# Designing an antibody Fv against an XRE family transcriptional regulator from Bacillota

Target sequence: MISYKPFQKLLIDRDIKKQELLKLTGISSATMAKLNTNEYVSLEVIDKICSVLNCQPGDLLEHIPEQNDR

Starting Fv, with heavy (H:) and light (L:) chains each numbered sequentially and target residues left unprefixed: VH: QVQLVESGGGLVKPGGSLRLSCAASGFTFKYYQMTWIRQAPGQGLEWVSYIFPFAGVAYYADSVKGRFTISRDNAKNSLFLQMNSLRVEDTAVYYCARGGFGPFGLVWGQGTTVTVSS VL: DIQMTQSPSSLSASVGDRVTITCRASQSVSKYLNWYQQKPGKAPKLLIYAADNLASGVPSRFSGSGSGTDFTLTISSLQPEDFATYYCQQHKNLSTLTFGQGTRLEIK

Every structure here is computed, and every effect on binding is a model's judgment of that structure rather than a measurement.

## The heavy-chain loops and their light-chain neighbors

We begin with H:Gln33 to Lys, H:Phe101 to Tyr, H:Phe104 to Tyr and L:Thr96 to Pro. The glutamine hydrogen-bonds to Val52's backbone, H:Phe101 sits against Arg14, Ile16 and Leu53, H:Phe104 meets Asn54, and the threonine has no regular partner. Together they keep predicted affinity at baseline. H:Tyr104 still meets Asn54, but the other original contacts fade, apparently at little net cost.

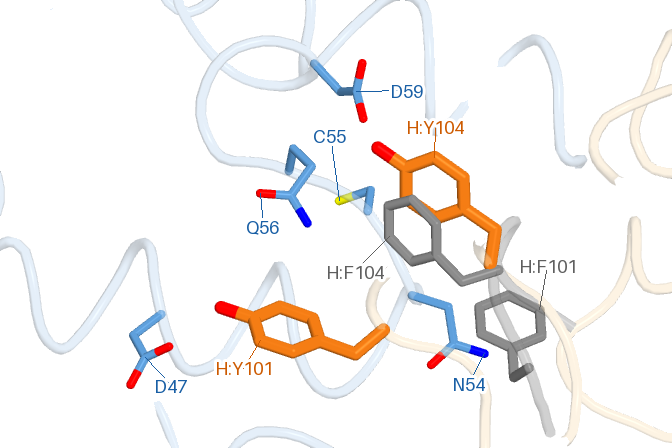
H:Phe101 to Tyr and H:Phe104 to Tyr near Asn54 and Gln56, with old side chains gray (overlaid on the new pose), new ones orange and target residues blue. In every panel, a dashed line is a polar contact in that particular model; the text counts only contacts that most of the models share.

Next come H:Phe52 to Tyr, H:Val57 to Arg, H:Phe104 to Tyr and L:Tyr32 to Leu. H:Phe52 covers Leu24 and Val52, H:Val57 touches Lys23 and Leu24, H:Phe104 meets Asn54, and L:Tyr32 lies against Asp13 and Arg14. The predicted consequence is greatly weakened binding. No reliable pose emerges, perhaps because polar groups intrude on a hydrophobic patch.

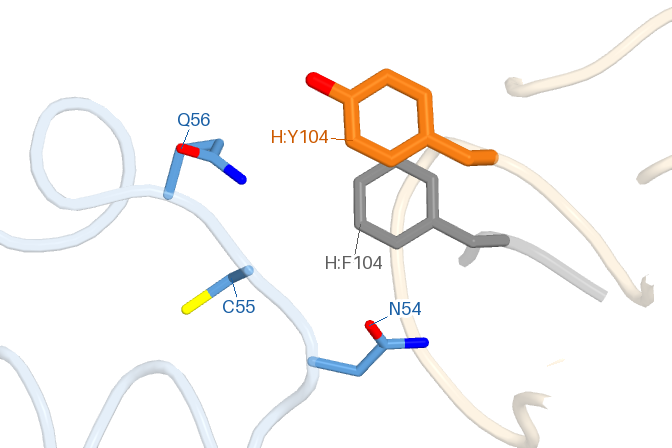
H:Phe104 to Tyr beside Asn54, Cys55 and Gln56.

Now take L:Tyr32 to Asp, L:His91 to Glu, L:Asn93 to Gln and L:Leu94 to Tyr. The first three border Arg14, while the leucine contacts Ile16, Glu20 and Leu24. This is likely a setback. The pose is uncertain, but Asp13 and Asp15 flank Arg14 and might repel the added acids.

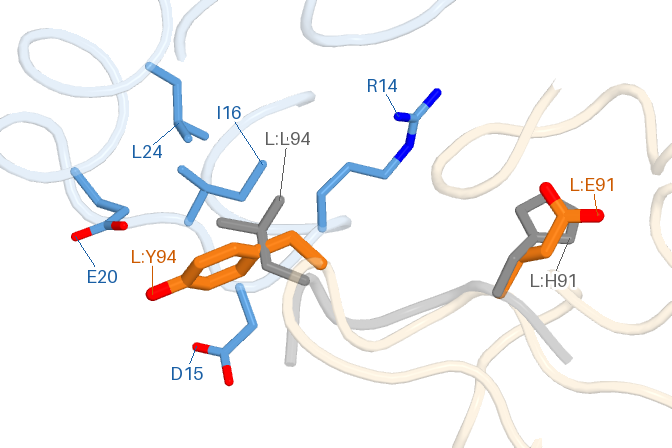
L:Leu94 to Tyr and L:His91 to Glu near Arg14, Ile16 and Glu20.

We try H:Tyr31 to Pro, H:Phe52 to Gly, H:Phe101 to Asp and H:Gly102 to Ile. Both phenylalanines cover hydrophobic target residues; the tyrosine grazes Asp47 and Ser51, and the glycine skirts Asn54. My guess from the modelling is that binding weakens sharply. The Fv has no convincing placement, plausibly because it loses both rings.

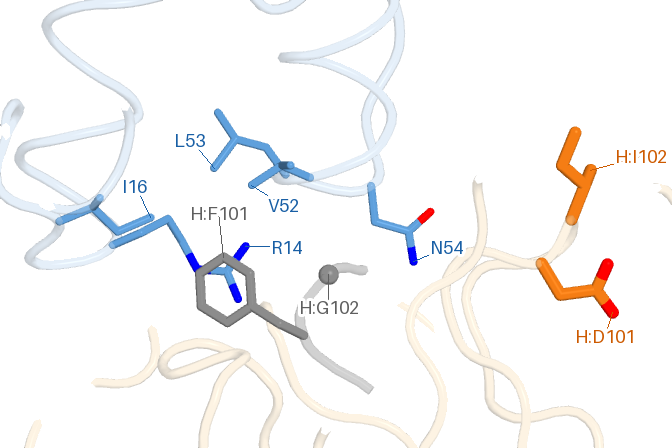
H:Gly102 to Ile and H:Phe101 to Asp, overlaid on the baseline pose near Arg14, Ile16 and Leu53.

L:Asn93 to Ser changes a residue that only brushes Arg14 and Asp15. Seemingly, predicted affinity is about the same. Serine finds no lasting partner and some neighboring hydrogen bonds to Arg14 disappear, so this position appears tolerant.

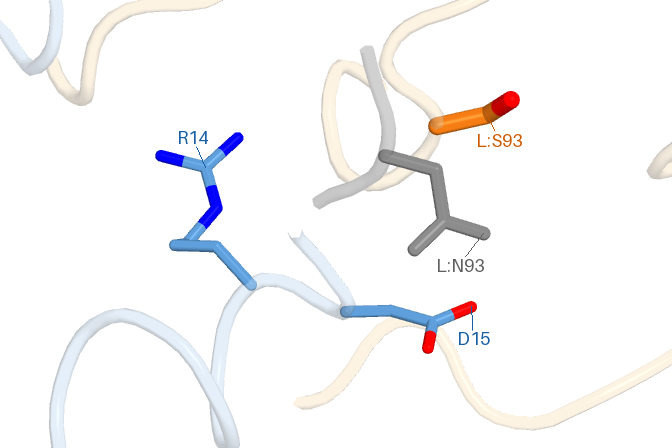
L:Asn93 to Ser beside Arg14 and Asp15.

Consider H:Pro53 to Ser, H:Phe101 to Leu, H:Gly102 to Arg and H:Pro103 to Arg. H:Pro53 grazes Leu24 and Ser51, while the others line the surface from Arg14 to Asn54. Against the baseline, they lower predicted affinity. The pose is unresolved; bulky positive side chains may fit poorly near Arg14.

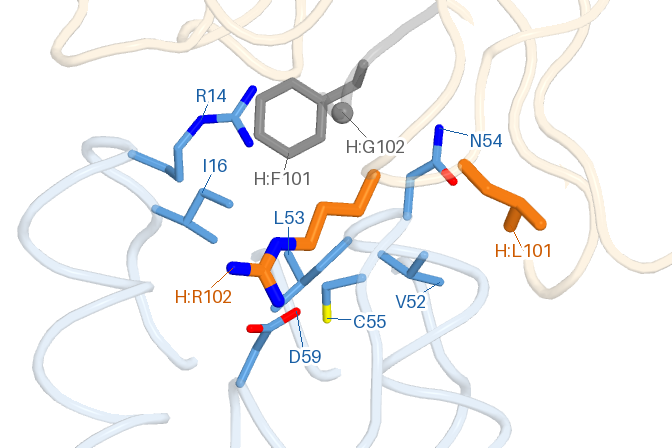
H:Phe101 to Leu and H:Gly102 to Arg, overlaid on the baseline pose near Arg14, Leu53 and Asn54.

## The surfaces around Arg14 and Leu24

This variant combines H:Tyr31 to Gly, H:Phe52 to Tyr, L:Tyr32 to Arg and L:Leu94 to Arg. H:Tyr31 is peripheral, H:Phe52 and L:Leu94 share Leu24, and L:Tyr32 rests on Arg14. The computed consequence is much weaker binding. No dependable pose appears, and I suspect the arginines suit neither the hydrophobic surface nor Arg14's charge.

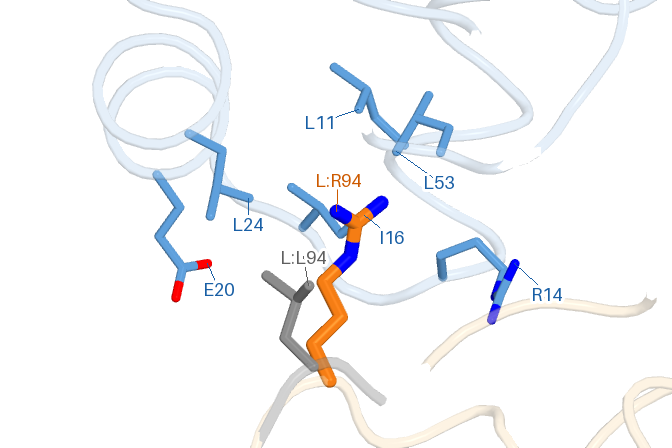
L:Leu94 to Arg, overlaid on the baseline pose near Ile16, Glu20 and Leu24.

H:Phe52 to Leu and L:Tyr32 to Arg replace the ring over Leu24 and Val52 and the ring against Asp13 and Arg14. The pair is likely a major setback. With no trustworthy pose, we can only infer that at least one ring matters.

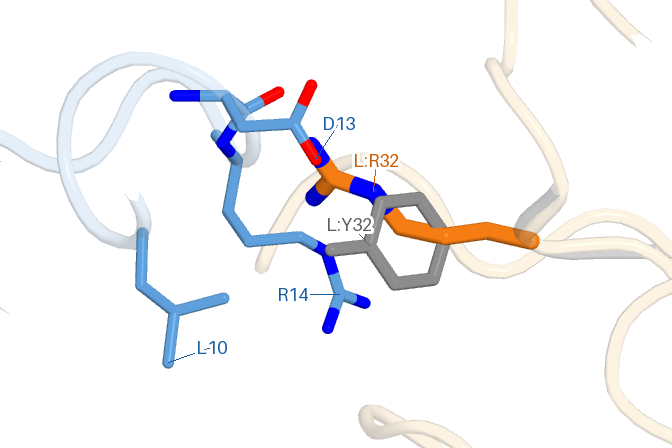
L:Tyr32 to Arg, overlaid on the baseline pose near Leu10, Asp13 and Arg14.

H:Ala55 to Pro and H:Val57 to Thr both face Lys23 and Leu24, the alanine only lightly. My guess, following the prediction, is that they weaken binding. The complex does not settle; proline may distort the loop, or threonine may be too polar.

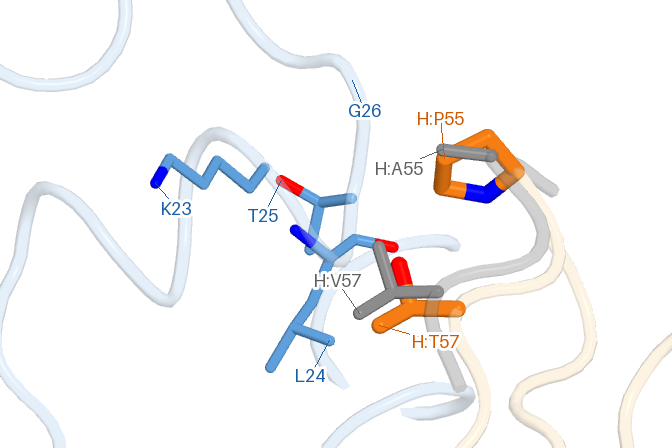
H:Ala55 to Pro and H:Val57 to Thr beside Lys23 and Leu24.

L:Tyr32 to Phe removes the hydroxyl from a residue that hydrogen-bonds to Asp13 and leans on Asp13 and Arg14. Modelled affinity seems unchanged. Phenylalanine keeps the packing without the hydrogen bond, suggesting that the ring does the work.

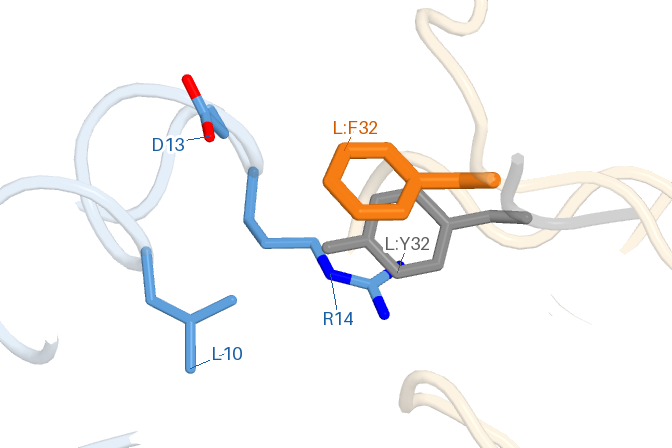
L:Tyr32 to Phe beside Leu10, Asp13 and Arg14.

Now we pair H:Ala55 to Met with L:Asn93 to Ser. The alanine just reaches Lys23 and Leu24, and the asparagine just reaches Arg14 and Asp15. Relative to the baseline, the pair raises predicted affinity, and both substitutions carry forward. Methionine spreads across Lys23, Leu24 and Gly26. Since the serine alone was neutral, this longer hydrophobic side chain probably supplies the gain.

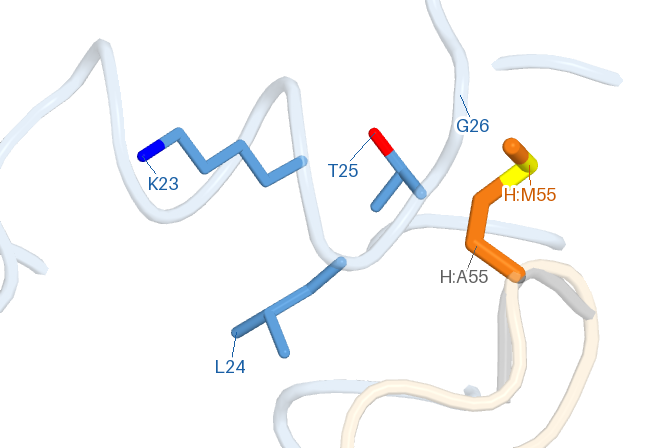
H:Ala55 to Met beside Lys23, Leu24 and Gly26.

## From Asp47 to Gln56, and across to the light chain

Next are H:Tyr31 to Lys, H:Phe54 to Tyr, H:Gly99 to Pro and H:Phe101 to Tyr. H:Tyr31 grazes Asp47 and Ser51, H:Phe54 covers Lys48, Ser51 and Val52, H:Gly99 has no regular partner, and H:Phe101 contacts Arg14, Ile16 and Leu53. The predicted consequence is stronger binding, making this our baseline. H:Lys31 forms a salt bridge with Asp47, and both its backbone and H:Tyr54 hydrogen-bond to Ser51. H:Tyr101 moves to Gln56, and H:Pro99 brushes Asn54. Better polar pairing may explain the gain, though no substitution is isolated.

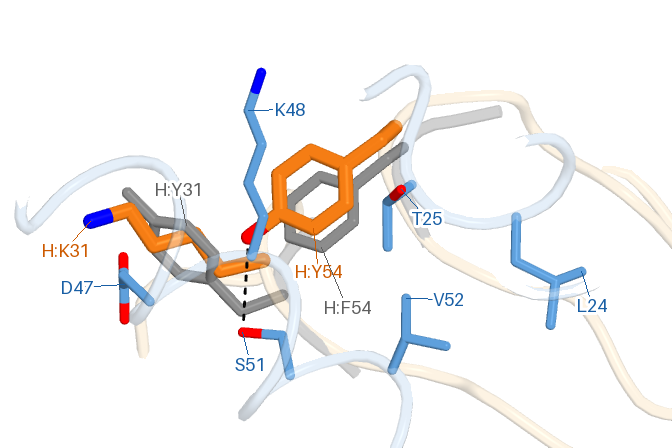
H:Phe54 to Tyr and H:Tyr31 to Lys near Asp47, Lys48 and Ser51.

L:His91 to Asp alters a residue that now holds Arg14 through its backbone. This is likely a wash. Aspartate keeps that hydrogen bond, which may be why the side chain matters little.

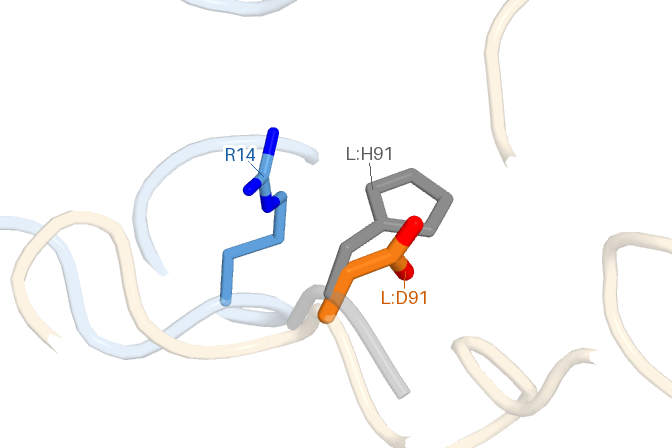
L:His91 to Asp beside Arg14.

We turn to H:Lys31 to Ser, H:Tyr59 to Lys, H:Pro103 to Ser and L:Leu94 to Lys. H:Lys31 pairs with Asp47, H:Tyr59 contacts Glu20 and Leu24, H:Pro103 has no consistent partner, and L:Leu94 touches Ile16 and Leu53. My reading of the prediction is that binding weakens greatly. L:Lys94 gains a salt bridge with Glu20, and H:Ser103's backbone bonds to Asn54. Apparently these cannot repay the lost Asp47 bridge and the lost packing on Leu24 and Leu53.

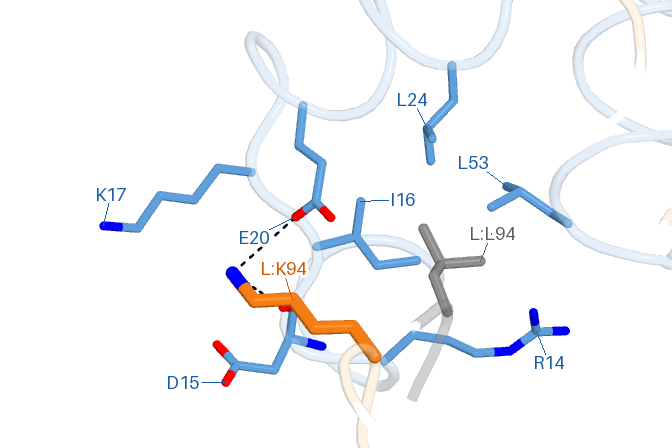
L:Leu94 to Lys near Ile16, Glu20 and Leu53.

Here we make H:Pro53 to Leu, H:Tyr101 to Asp, H:Gly102 to Asp and H:Phe104 to Tyr. H:Tyr101 hydrogen-bonds to Gln56, while the others make little or no contact. Seemingly, computed affinity is lower. H:Tyr104 reaches Asn54, but neither aspartate engages the target, and H:Lys31 loses Asp47. The acids may shift the pose.

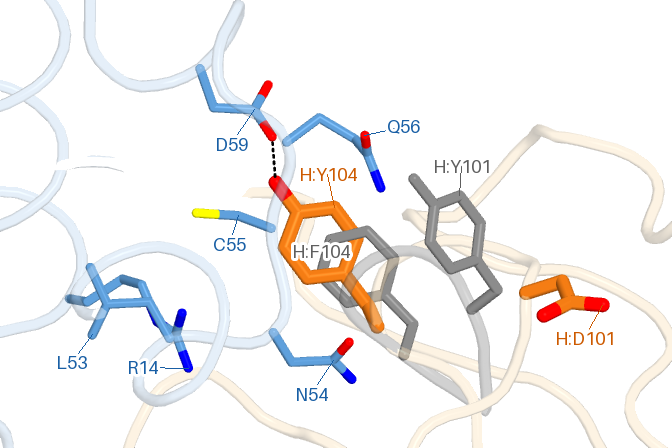
H:Phe104 to Tyr and H:Tyr101 to Asp near Asn54, Gln56 and Asp59.

H:Gln33 to Leu and H:Tyr54 to Glu replace residues that hydrogen-bond to the backbone of Ser51 and Val52, and to Ser51, respectively. Compared with the baseline, they lower predicted affinity. Leucine loses touch, and glutamate lies against Thr25, Lys48 and Val52 without forming a salt bridge. The missing hydrogen bonds are a plausible cause.

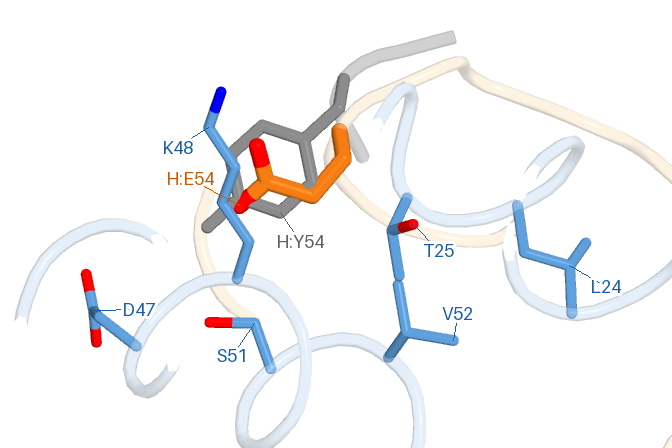
H:Tyr54 to Glu near Thr25, Lys48 and Val52.

Now take H:Tyr54 to Arg, H:Tyr101 to Trp, L:Lys92 to Arg and L:Leu94 to Tyr. In order, the old residues contact Lys48 and Ser51, Gln56, Arg14, and Ile16 and Leu53. The expected consequence is far weaker binding. No credible pose remains; repulsion from Lys48 or crowding by larger rings could contribute.

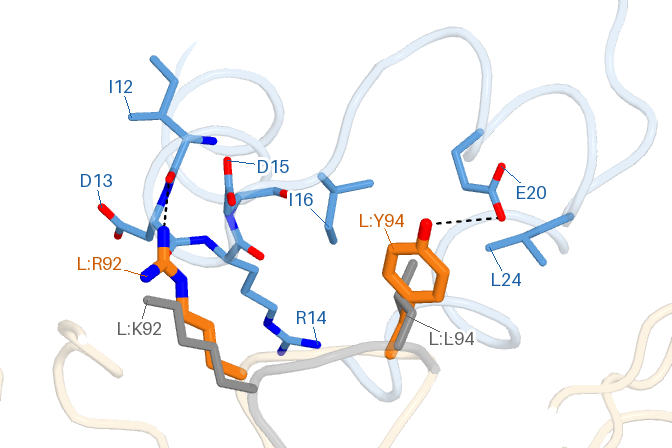
L:Leu94 to Tyr and L:Lys92 to Arg near Arg14, Ile16 and Glu20.

H:Pro103 to Gly changes a CDR-H3 residue with no persistent target contact. It is likely an improvement, and we keep it. Glycine only skims Asn54, but H:Gln33 trades its bonds with Ser51 and Val52 for one with Asn54, and L:Leu94 regains Glu20. A freer loop may let the interface resettle, though the contacts alone do not explain the gain.

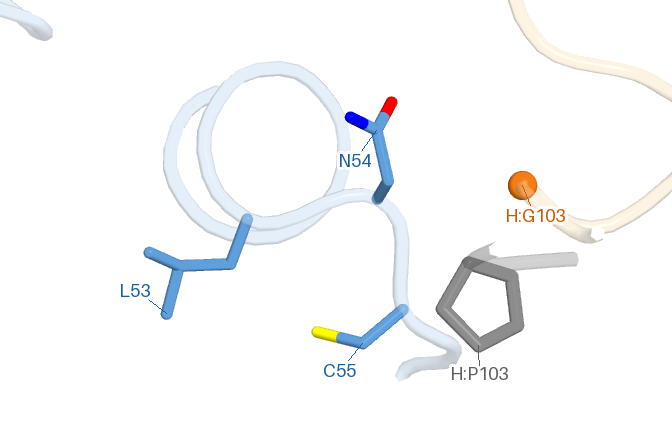
H:Pro103 to Gly beside Leu53, Asn54 and Cys55.

## What this target wants

The best design carries H:Lys31, H:Tyr54, H:Met55, H:Pro99, H:Tyr101, H:Gly103 and L:Ser93. It is predicted to bind far better than the start, with moderate confidence in its interface.

Final sequences: VH: QVQLVESGGGLVKPGGSLRLSCAASGFTFKKYQMTWIRQAPGQGLEWVSYIFPYMGVAYYADSVKGRFTISRDNAKNSLFLQMNSLRVEDTAVYYCARPGYGGFGLVWGQGTTVTVSS VL: DIQMTQSPSSLSASVGDRVTITCRASQSVSKYLNWYQQKPGKAPKLLIYAADNLASGVPSRFSGSGSGTDFTLTISSLQPEDFATYYCQQHKSLSTLTFGQGTRLEIK

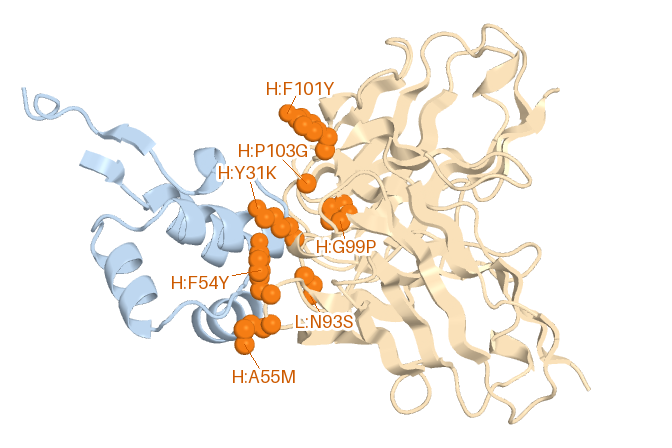
The final complex, with the target pale blue, the binder pale orange and side chains that differ from the start as orange spheres.

The predictions favor hydrophobic cover around Leu24, supplied by H:Phe52, H:Met55, H:Val57, H:Tyr59 and L:Leu94, which also reaches Ile16 and Leu53. Arg14 suits an aromatic ring at L:32 and backbone hydrogen bonds from L:91 and L:92. Along the Asp47 to Asn54 stretch, the favored partners are a positive H:Lys31 for Asp47, a hydroxyl-bearing H:Tyr54 for Ser51 and a polar H:Gln33 for Asn54, with flexible glycine at H:103.

The predictions argue against replacing H:Phe52, putting charges on the hydrophobic patch or at H:54, removing the ring at L:32, and enlarging H:Gly102. Those warnings come from combined substitutions, so they are less certain for any single position.